Nanobody substitutions against the FAD assembly factor SdhE

The nanobody covered a largely helical surface of SdhE from Paracoccaceae, together with the short tail at the protein's C-terminus. This surface mixes aliphatic and aromatic side chains with charged residues and exposed backbone. All structures and binding effects described here were computed, and none has been checked by experiment.

Target sequence: MDSVFATGVAAAAPEASDRLKRLRLRCWRRGTREMDLILGPYADGPLGELDPDALDEFERLIEAEDQDLYRWVSAQAAPPPDLAPAVLRIRAHLGVG

Starting nanobody (VHH): QVQLQESGGGLVQAGSSLRLACAATGSISSFNSVGWYRQAPGKQRGMVAIILKGGIPLYADSVKGRFTISRDNAKNTVYLQMNSLKPEDTATYYCHAATSTYYGGSVTMYPYWGQGTQVTVSS

Predicted complex (target, then binder):
């Protein structure tokens, strides 16, 4: 049974699922072992629970270069203010203080 | 309650090595992270090296290749081997551990800090 026509929520779920699949792939395929293993588990777990605004913030965040991301999520440098909420969520997930 | 006790700090000459140890109460493998932060005078506290849940180490750029973090789960101890020390490594070094809890998309981190051990590197 195709659930697309059952509810408005069901109609939106396939697009959200596709977005999450693409984001998870981008997280696992960063090109360095460290960044894959930082972002991948986050993308497989907490990412799927974010509200739409937080997910938009995350998508903007992962456009940054790996060196910047690494420094921000490992608390070596402050992120830009507009990306700080997304970075702080990842730091909390990792246990970085 | 988690308690962390550091040891191994001291005064050394540049180019020397030093090994810090952090003994923890409770299982260090259960933390989301465990490792070392440092704070030099006039600077904010910064990450030096941590081991994430699953065993992956992260290092600050300034210490990669010189410092090695390791853990001994049987002894509940985390070590920081510091080689080729520079005056810029002078700081108070703090052991840190954290657990995290998840409620939907929200994550809450619960940090635990040691008292700190001084490392001073003279030129």
């Amino acid at each position: 049974m195709d659930s697309v026509f059952a509810t408005g929520v069901a109609a939106a779920a396939p697009e959200a699922s596709d977005r999450l699949k693409r984001l998870r792939l981008r997280c696992w395929r960063r090109g360095t072992r460290e960044m894959d293993l930082i972002l991948g588990p986050y993308a497989d777990g907490p990412l799927g629970e974010l509200d739409p605004d937080a997910l938009d913030e995350f998508e903007r965040l992962i456009e940054a270069e790996d060196q910047d991301l690494y420094r921000w999520v490992s608390a070596q440098a402050a992120p830009p203010p507009d990306l700080a909420p997304a970075v702080l969520r990842i730091r909390a997930h990792l246990g970085v203080g | 309650q988690v308690q962390l006790q550091e040891s191994g700090g001291g005064l050394v000459q540049a180019g020397s090595s030093l090994r810090l140890a952090c003994a923890a109460t409770g299982s260090i493998s259960s933390f989301n992270s465990v490792g070392w932060y440092r704070q030099a005078p006039g600077k904010q506290r910064g990450m030096v090296a941590i081991i994430l849940k699953g065993g992956i180490p992260l290092y600050a750029d300034s210490v990669k290749g010189r410092f090695t973090i390791s853990r001994d789960n049987a002894k509940n101890t985390v070590y920081l081997q510091m080689n080729s020390l520079k005056p810029e490594d002078t700081a108070t070094y703090y052991c840190h551990a954290a657990t995290s809890t998840y409620y939907g998309g929200s994550v809450t981190m619960y940090p635990y800090w040691g008292q700190g051990t001084q490392v001073t590197v003279s030129s």

Numbering runs sequentially along each chain and follows no antibody scheme. In the starting model, CDR1 and CDR3 gathered around the target's C-terminal stretch from Ala92 to Gly97, with CDR3 also reaching Pro46 and Glu49. CDR2 and the nearby framework covered the target's Leu37, Ile38, Tyr70, Arg71, Ser74, Gln76 and Leu94. Each candidate was made from the current lead, initially this design, and compared with it.

1. L52E in CDR2 and V107Y in CDR3 together gave a large predicted loss. The binder's Leu52 had packed against target Leu94, and its Val107 against target Ala92. The candidate could not be placed reliably on SdhE. A carboxylate is a poor partner for leucine, and tyrosine needs more room than valine, so either could have been responsible.

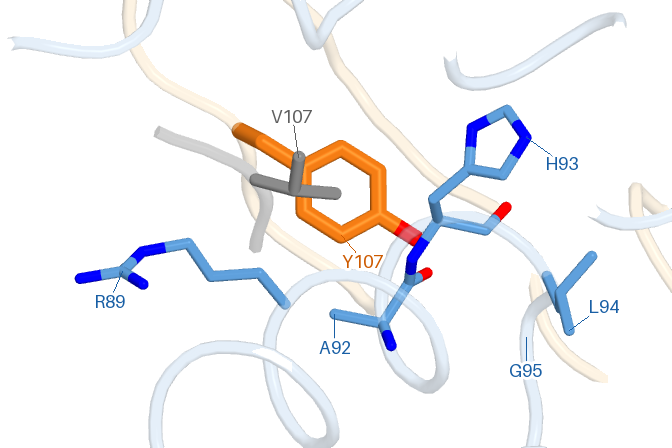
V107Y, overlaid on the earlier pose near target Ala92 and His93, with the old side chain gray, the new one orange and target residues blue. These views use one predicted model apiece and draw its polar contacts as dashes; the text follows the consensus of the predictions, so the two can differ.

2. With L58M and Y59G in CDR2 and G105I in CDR3, predicted binding improved, and this candidate became the lead. Met58 kept the leucine's contacts with target Ile38 and Tyr70 and added Ser74, plausibly through its longer, flexible side chain. Gly59 retained the backbone hydrogen bond to target Tyr70, whereas Ile105 lost the one to target Glu49. Elsewhere, binder Lys64 gained a salt bridge to target Glu34, and binder Tyr37 stopped packing on target Gly97.

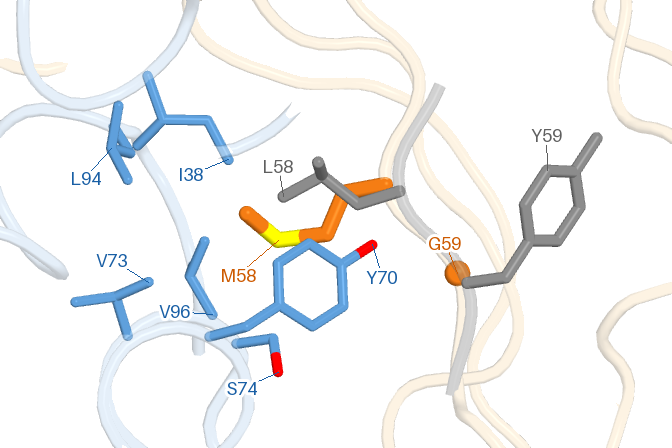
L58M and Y59G beside target Ile38, Tyr70 and Ser74.

3. Combining N32Q in CDR1, M58F in CDR2 and M109Y in CDR3 sharply reduced predicted binding. Asn32 had hydrogen-bonded to the backbone of target His93, Met58 had lain against Ile38, Tyr70 and Ser74, and Met109 had covered Ala92 and Gly95 to Gly97. No dependable pose emerged. All three replacements were larger, which suggested crowding without identifying where.

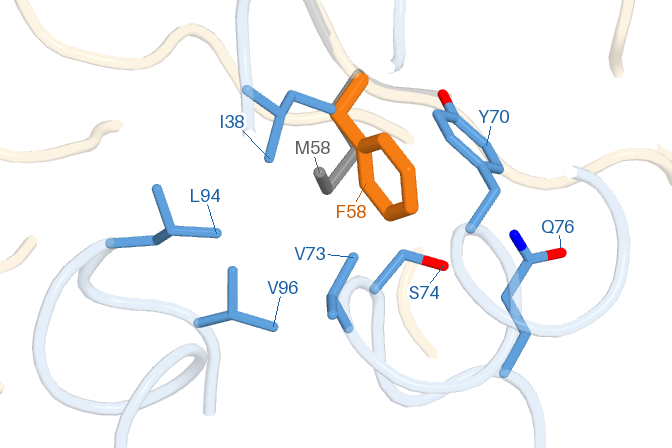
M58F on the earlier pose, near target Ile38, Tyr70 and Ser74.

4. The CDR3 pair S100G and Y102R produced a large predicted loss. Ser100 had bonded to the backbone of target Ala92, while Tyr102 had rested on target Pro46 and hydrogen-bonded to His93. The substitutions removed both hydroxyls and the aromatic ring, and the model no longer settled on a clear binding mode.

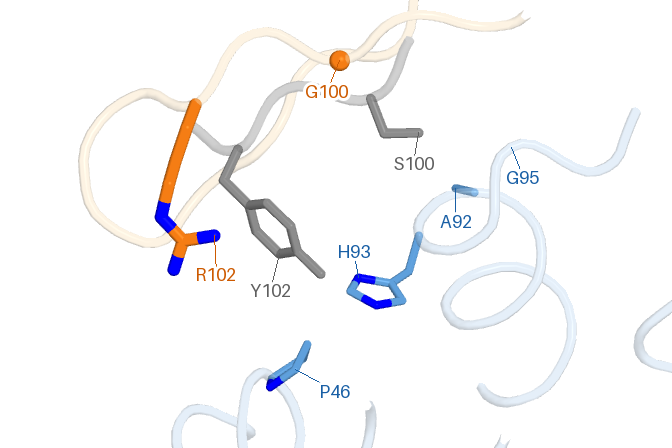
Y102R and S100G on the earlier pose, near target Pro46, Ala92 and His93.

5. S33L in CDR1, G59S in CDR2 and S100F in CDR3 left predicted binding much reduced. Ser33 and Ser100 had been hydrogen-bonded to the target backbone at Gly95 and Ala92, and Gly59 had bonded to Tyr70. The new complex was too uncertain to interpret, though bulky hydrophobes may have fitted poorly so close to the target's main chain.

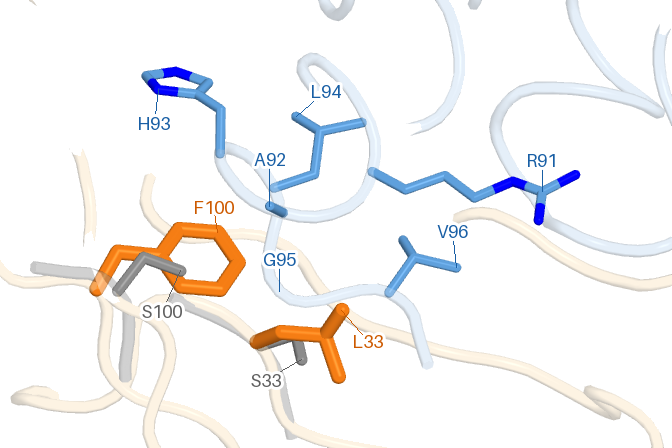
S100F and S33L on the earlier pose, beside target Ala92 to Gly95.

6. Y102H alone caused a large predicted loss. Histidine is aromatic and can form hydrogen bonds, but it is shorter and more polar than tyrosine. It probably could not both cover target Pro46 and reach His93, although the lack of a reliable pose left this an inference.

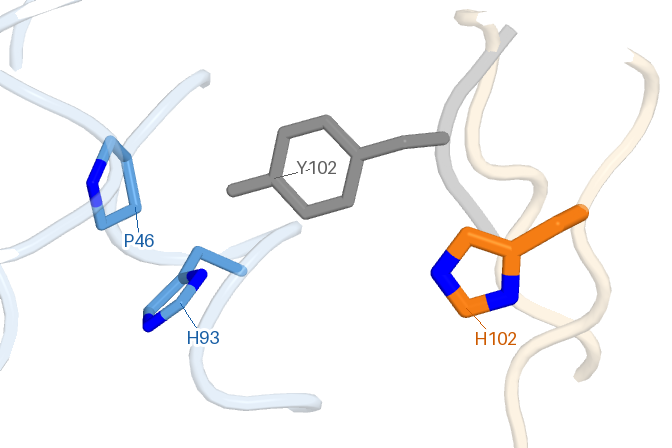
Y102H on the earlier pose, with target Pro46 and His93.

7. Predicted binding fell steeply with L52V. Valine kept the hydrophobic character of this CDR2 position with one carbon fewer, yet the nanobody had no well-defined placement. The shorter side chain may have failed to reach target Leu94, on which Leu52 had packed.

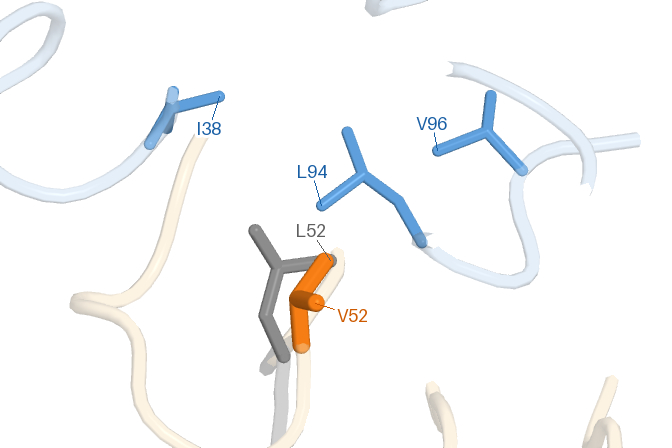
L52V on the earlier pose, near target Ile38, Leu94 and Val96.

8. Y102G also brought a large predicted loss. The tyrosine's contacts with target Pro46 and His93 disappeared, and glycine made no lasting ones. Binder Ser100 lost its bond to target Ala92, and Met109 its packing on target Gly97, suggesting that the tyrosine helped position the rest of CDR3.

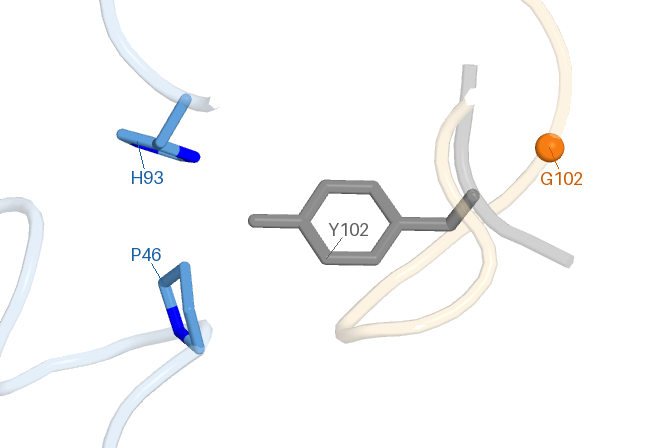
Y102G opposite target Pro46 and His93.

9. G59Y and I105G restored two starting residues and gave a predicted gain, making this the new lead. Tyr59 hydrogen-bonded through its backbone to target Gln76 as well as Tyr70. Gly105 only grazed target Glu49 and Leu50, much as the isoleucine had grazed Glu49. The lead now differed from the start by L58M alone, which showed that the methionine was favorable by itself in these predictions.

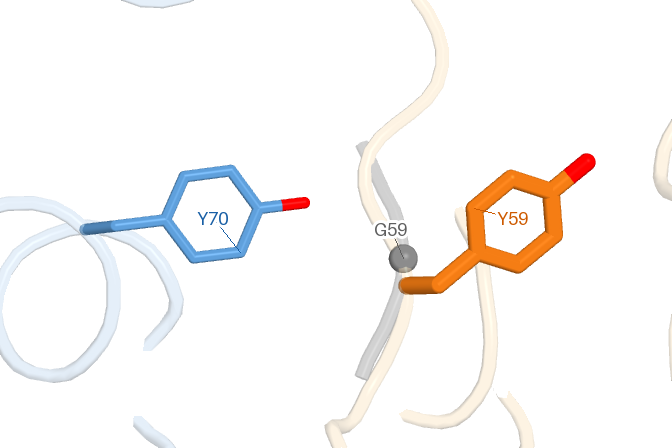
G59Y beside target Tyr70.

10. L52I left predicted binding essentially unchanged, and the lead was kept. Isoleucine preserved the packing on target Leu94 and also touched Ile38, without evident benefit. Since it branches like valine but is as large as leucine, side-chain size seemed the likelier explanation for the L52V result.

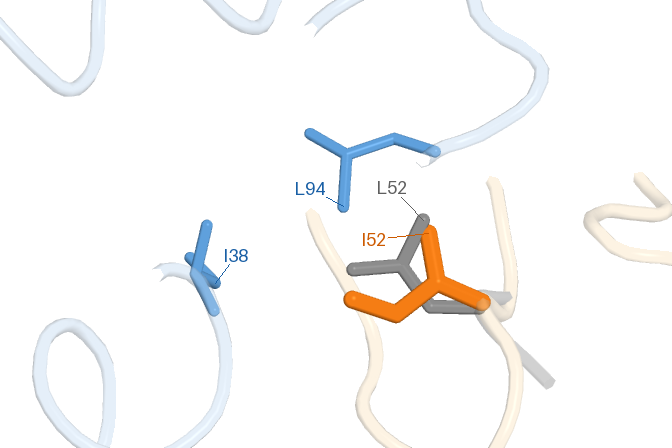
L52I with target Ile38 and Leu94.

11. Three CDR3 substitutions, Y102P, G104V and V107H, led to a large predicted loss. They removed the tyrosine from target Pro46 and His93, enlarged a glycine that had brushed Glu49, and put a polar ring where valine had met Ala92. No trustworthy pose resulted. Losing Tyr102 might have sufficed, so little could be concluded about the other two.

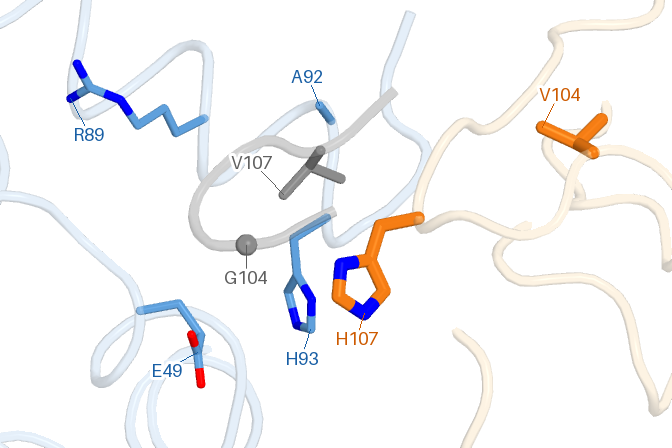
V107H and G104V on the earlier pose, near target Glu49, Ala92 and His93.

12. M58Y in CDR2 with H96T at the base of CDR3 greatly reduced predicted binding. Met58 had fitted against target Ile38, Tyr70 and Ser74, while binder His96 had only skimmed target Gly95 and Gly97. The pose became uncertain. A rigid ring may suit position 58 poorly, but neither tyrosine nor phenylalanine was tried there alone.

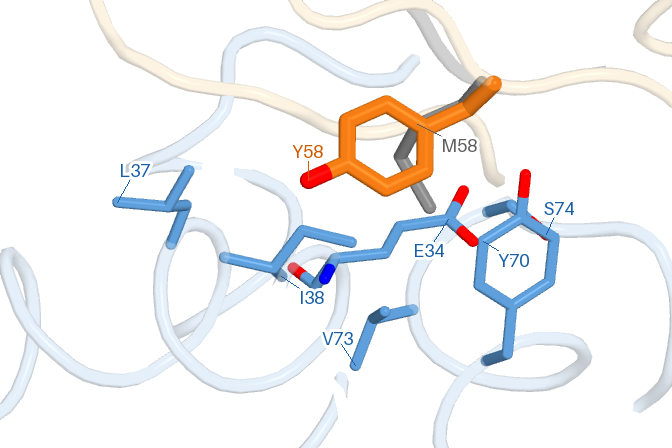
M58Y on the earlier pose, near target Ile38, Tyr70 and Ser74.

13. For S33A, the result was a large predicted loss. Alanine still packed on target Gly95 but could not make the serine's hydrogen bond to that residue's backbone. Because only a hydroxyl had been removed, this CDR1 bond appeared to be an important anchor on the tail.

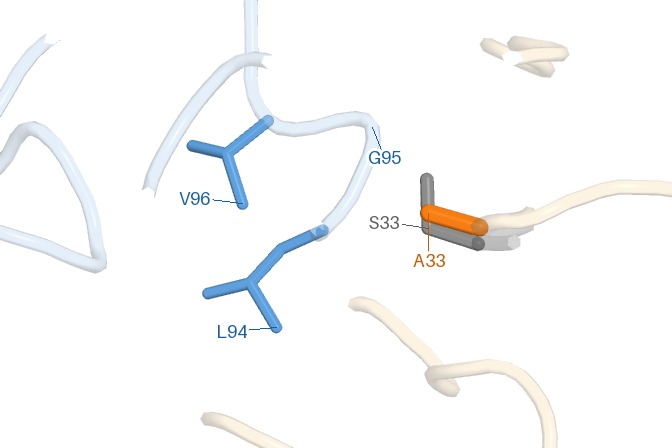
S33A beside target Leu94, Gly95 and Val96.

14. Introducing A98K, Y102K and G104K into CDR3 lowered predicted binding substantially. Lys98 packed on target Gly95 as alanine had, but Lys102 and Lys104 found no stable partners, despite the nearby acidic Glu49 of the target. Beyond Tyr102's own contacts, the binder lost the Asn32 bond to target His93 and the Ser100 and Val107 contacts with target Ala92.

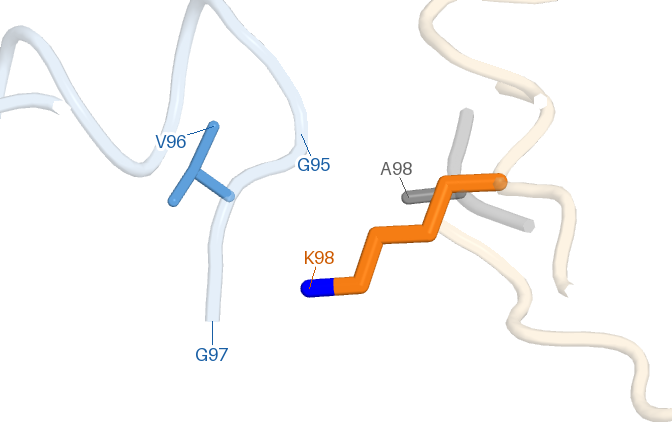
A98K beside target Gly95, Val96 and Gly97.

15. A large predicted loss followed N32L. Leucine is close to asparagine in size but has no amide to hydrogen-bond with the backbone of target His93. The model gave no convincing pose, consistent with a need for a polar group at this CDR1 position.

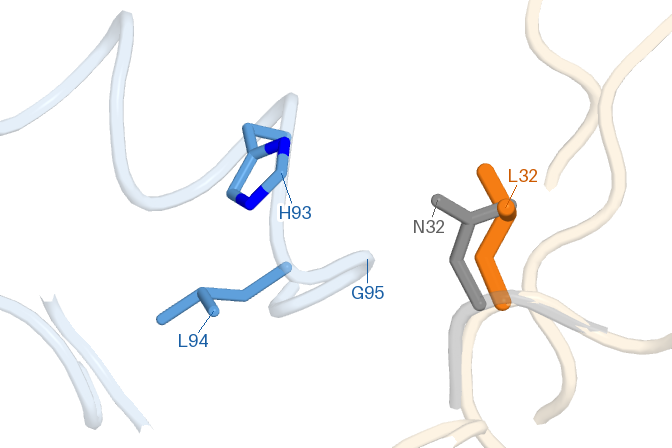
N32L on the earlier pose, near target His93, Leu94 and Gly95.

16. S100A improved predicted binding and was carried forward in the new lead. The hydrogen bond to the backbone of target Ala92 disappeared, leaving only a light touch, while binder Ile56 gained packing on target Glu34. These contacts did not clearly explain the gain. The serine's bond may have repaid too little of the cost of stripping water from its hydroxyl.

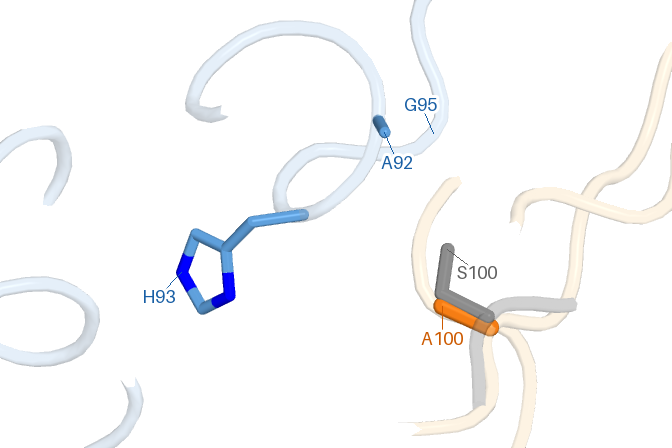
S100A near target Ala92, His93 and Gly95.

17. S33Y in CDR1, Y59L in CDR2 and A98V in CDR3 resulted in a large predicted loss. Ser33 and Ala98 had both sat against target Gly95, and Tyr59 had made backbone bonds to target Tyr70 and Gln76. The complex could not be modeled with confidence. Losing the serine's bond and crowding Gly95 were plausible causes, though not separable here.

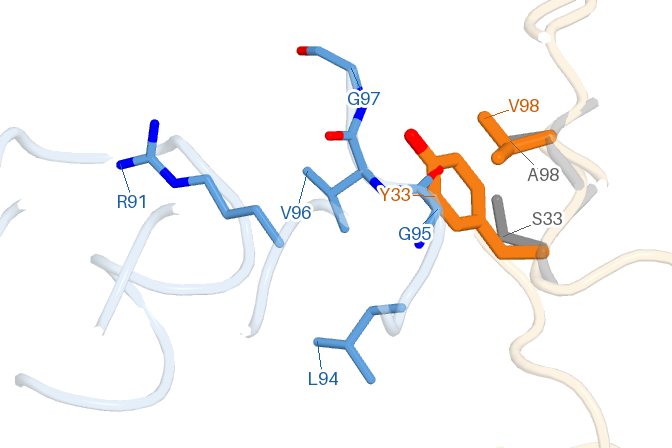
S33Y and A98V on the earlier pose, around target Gly95.

18. With Y59F, predicted binding stayed about the same, so the lead remained. Phe59 kept both backbone hydrogen bonds, to target Tyr70 and Gln76. The tyrosine hydroxyl seemed dispensable, as expected for a residue that met the target through its main chain.

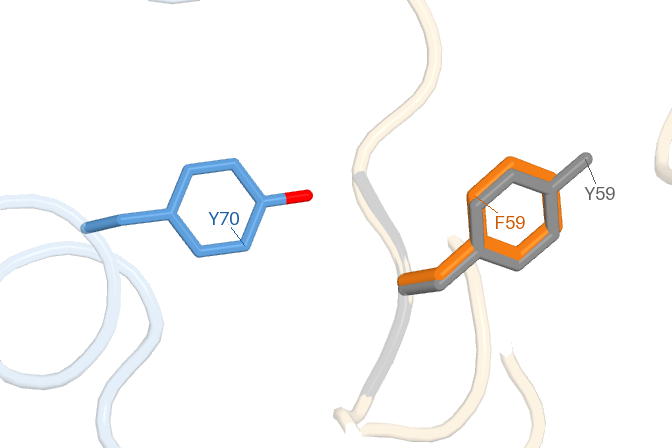
Y59F beside target Tyr70.

19. Y102R, this time alone, markedly reduced predicted binding. Arginine packed on target Gly45 and Pro46 and formed a salt bridge with Glu49, but lost the hydrogen bond to His93. Binder Ile56 also left target Glu34, and Val107 left target Pro46. An exposed salt bridge apparently could not replace the tyrosine's ring and hydroxyl.

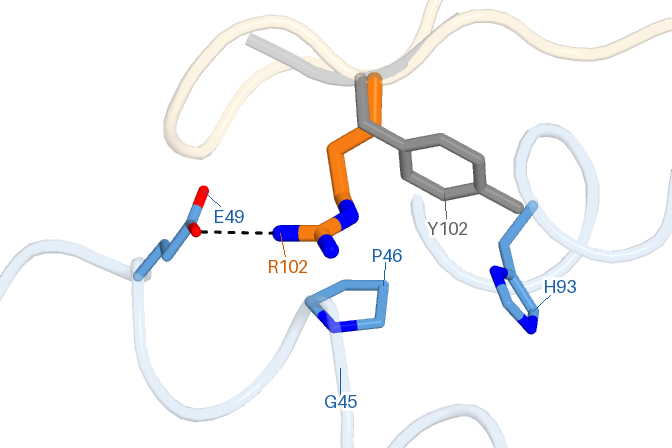
Y102R with target Gly45, Pro46, Glu49 and His93.

The best design overall was candidate 16, which differed from the start by L58M and S100A. Its predicted binding was greatly improved over the starting nanobody, and its interface was modeled with confidence.

Final nanobody: QVQLQESGGGLVQAGSSLRLACAATGSISSFNSVGWYRQAPGKQRGMVAIILKGGIPMYADSVKGRFTISRDNAKNTVYLQMNSLKPEDTATYYCHAATATYYGGSVTMYPYWGQGTQVTVSS

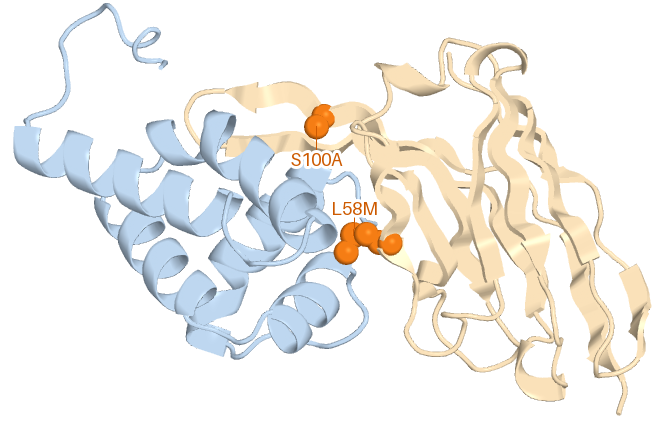
The final complex, with the target pale blue, the binder pale orange and the side chains that differ from the start as orange spheres.

The predictions favored a binder that held the backbone of the target's C-terminal stretch with short polar side chains: Asn32 to His93, and Ser33 to Gly95. Tyr102 bridged target Pro46 and His93, and every replacement tried there came with a large predicted loss. In CDR2, they favored leucine or isoleucine at position 52 against target Leu94, and methionine at 58 against Ile38, Tyr70 and Ser74. Position 59 accepted tyrosine or phenylalanine, and alanine was preferred to serine at 100. Binder Ala98, Val107 and Met109 also packed around the C-terminal stretch, but were never changed singly.

The changes to avoid, by these predictions, were removing the CDR1 hydrogen bonds, shortening position 52 and trading Tyr102 for a smaller or charged residue. Added bulk near the tail and aromatic rings at 58 also fared poorly, though only in combinations.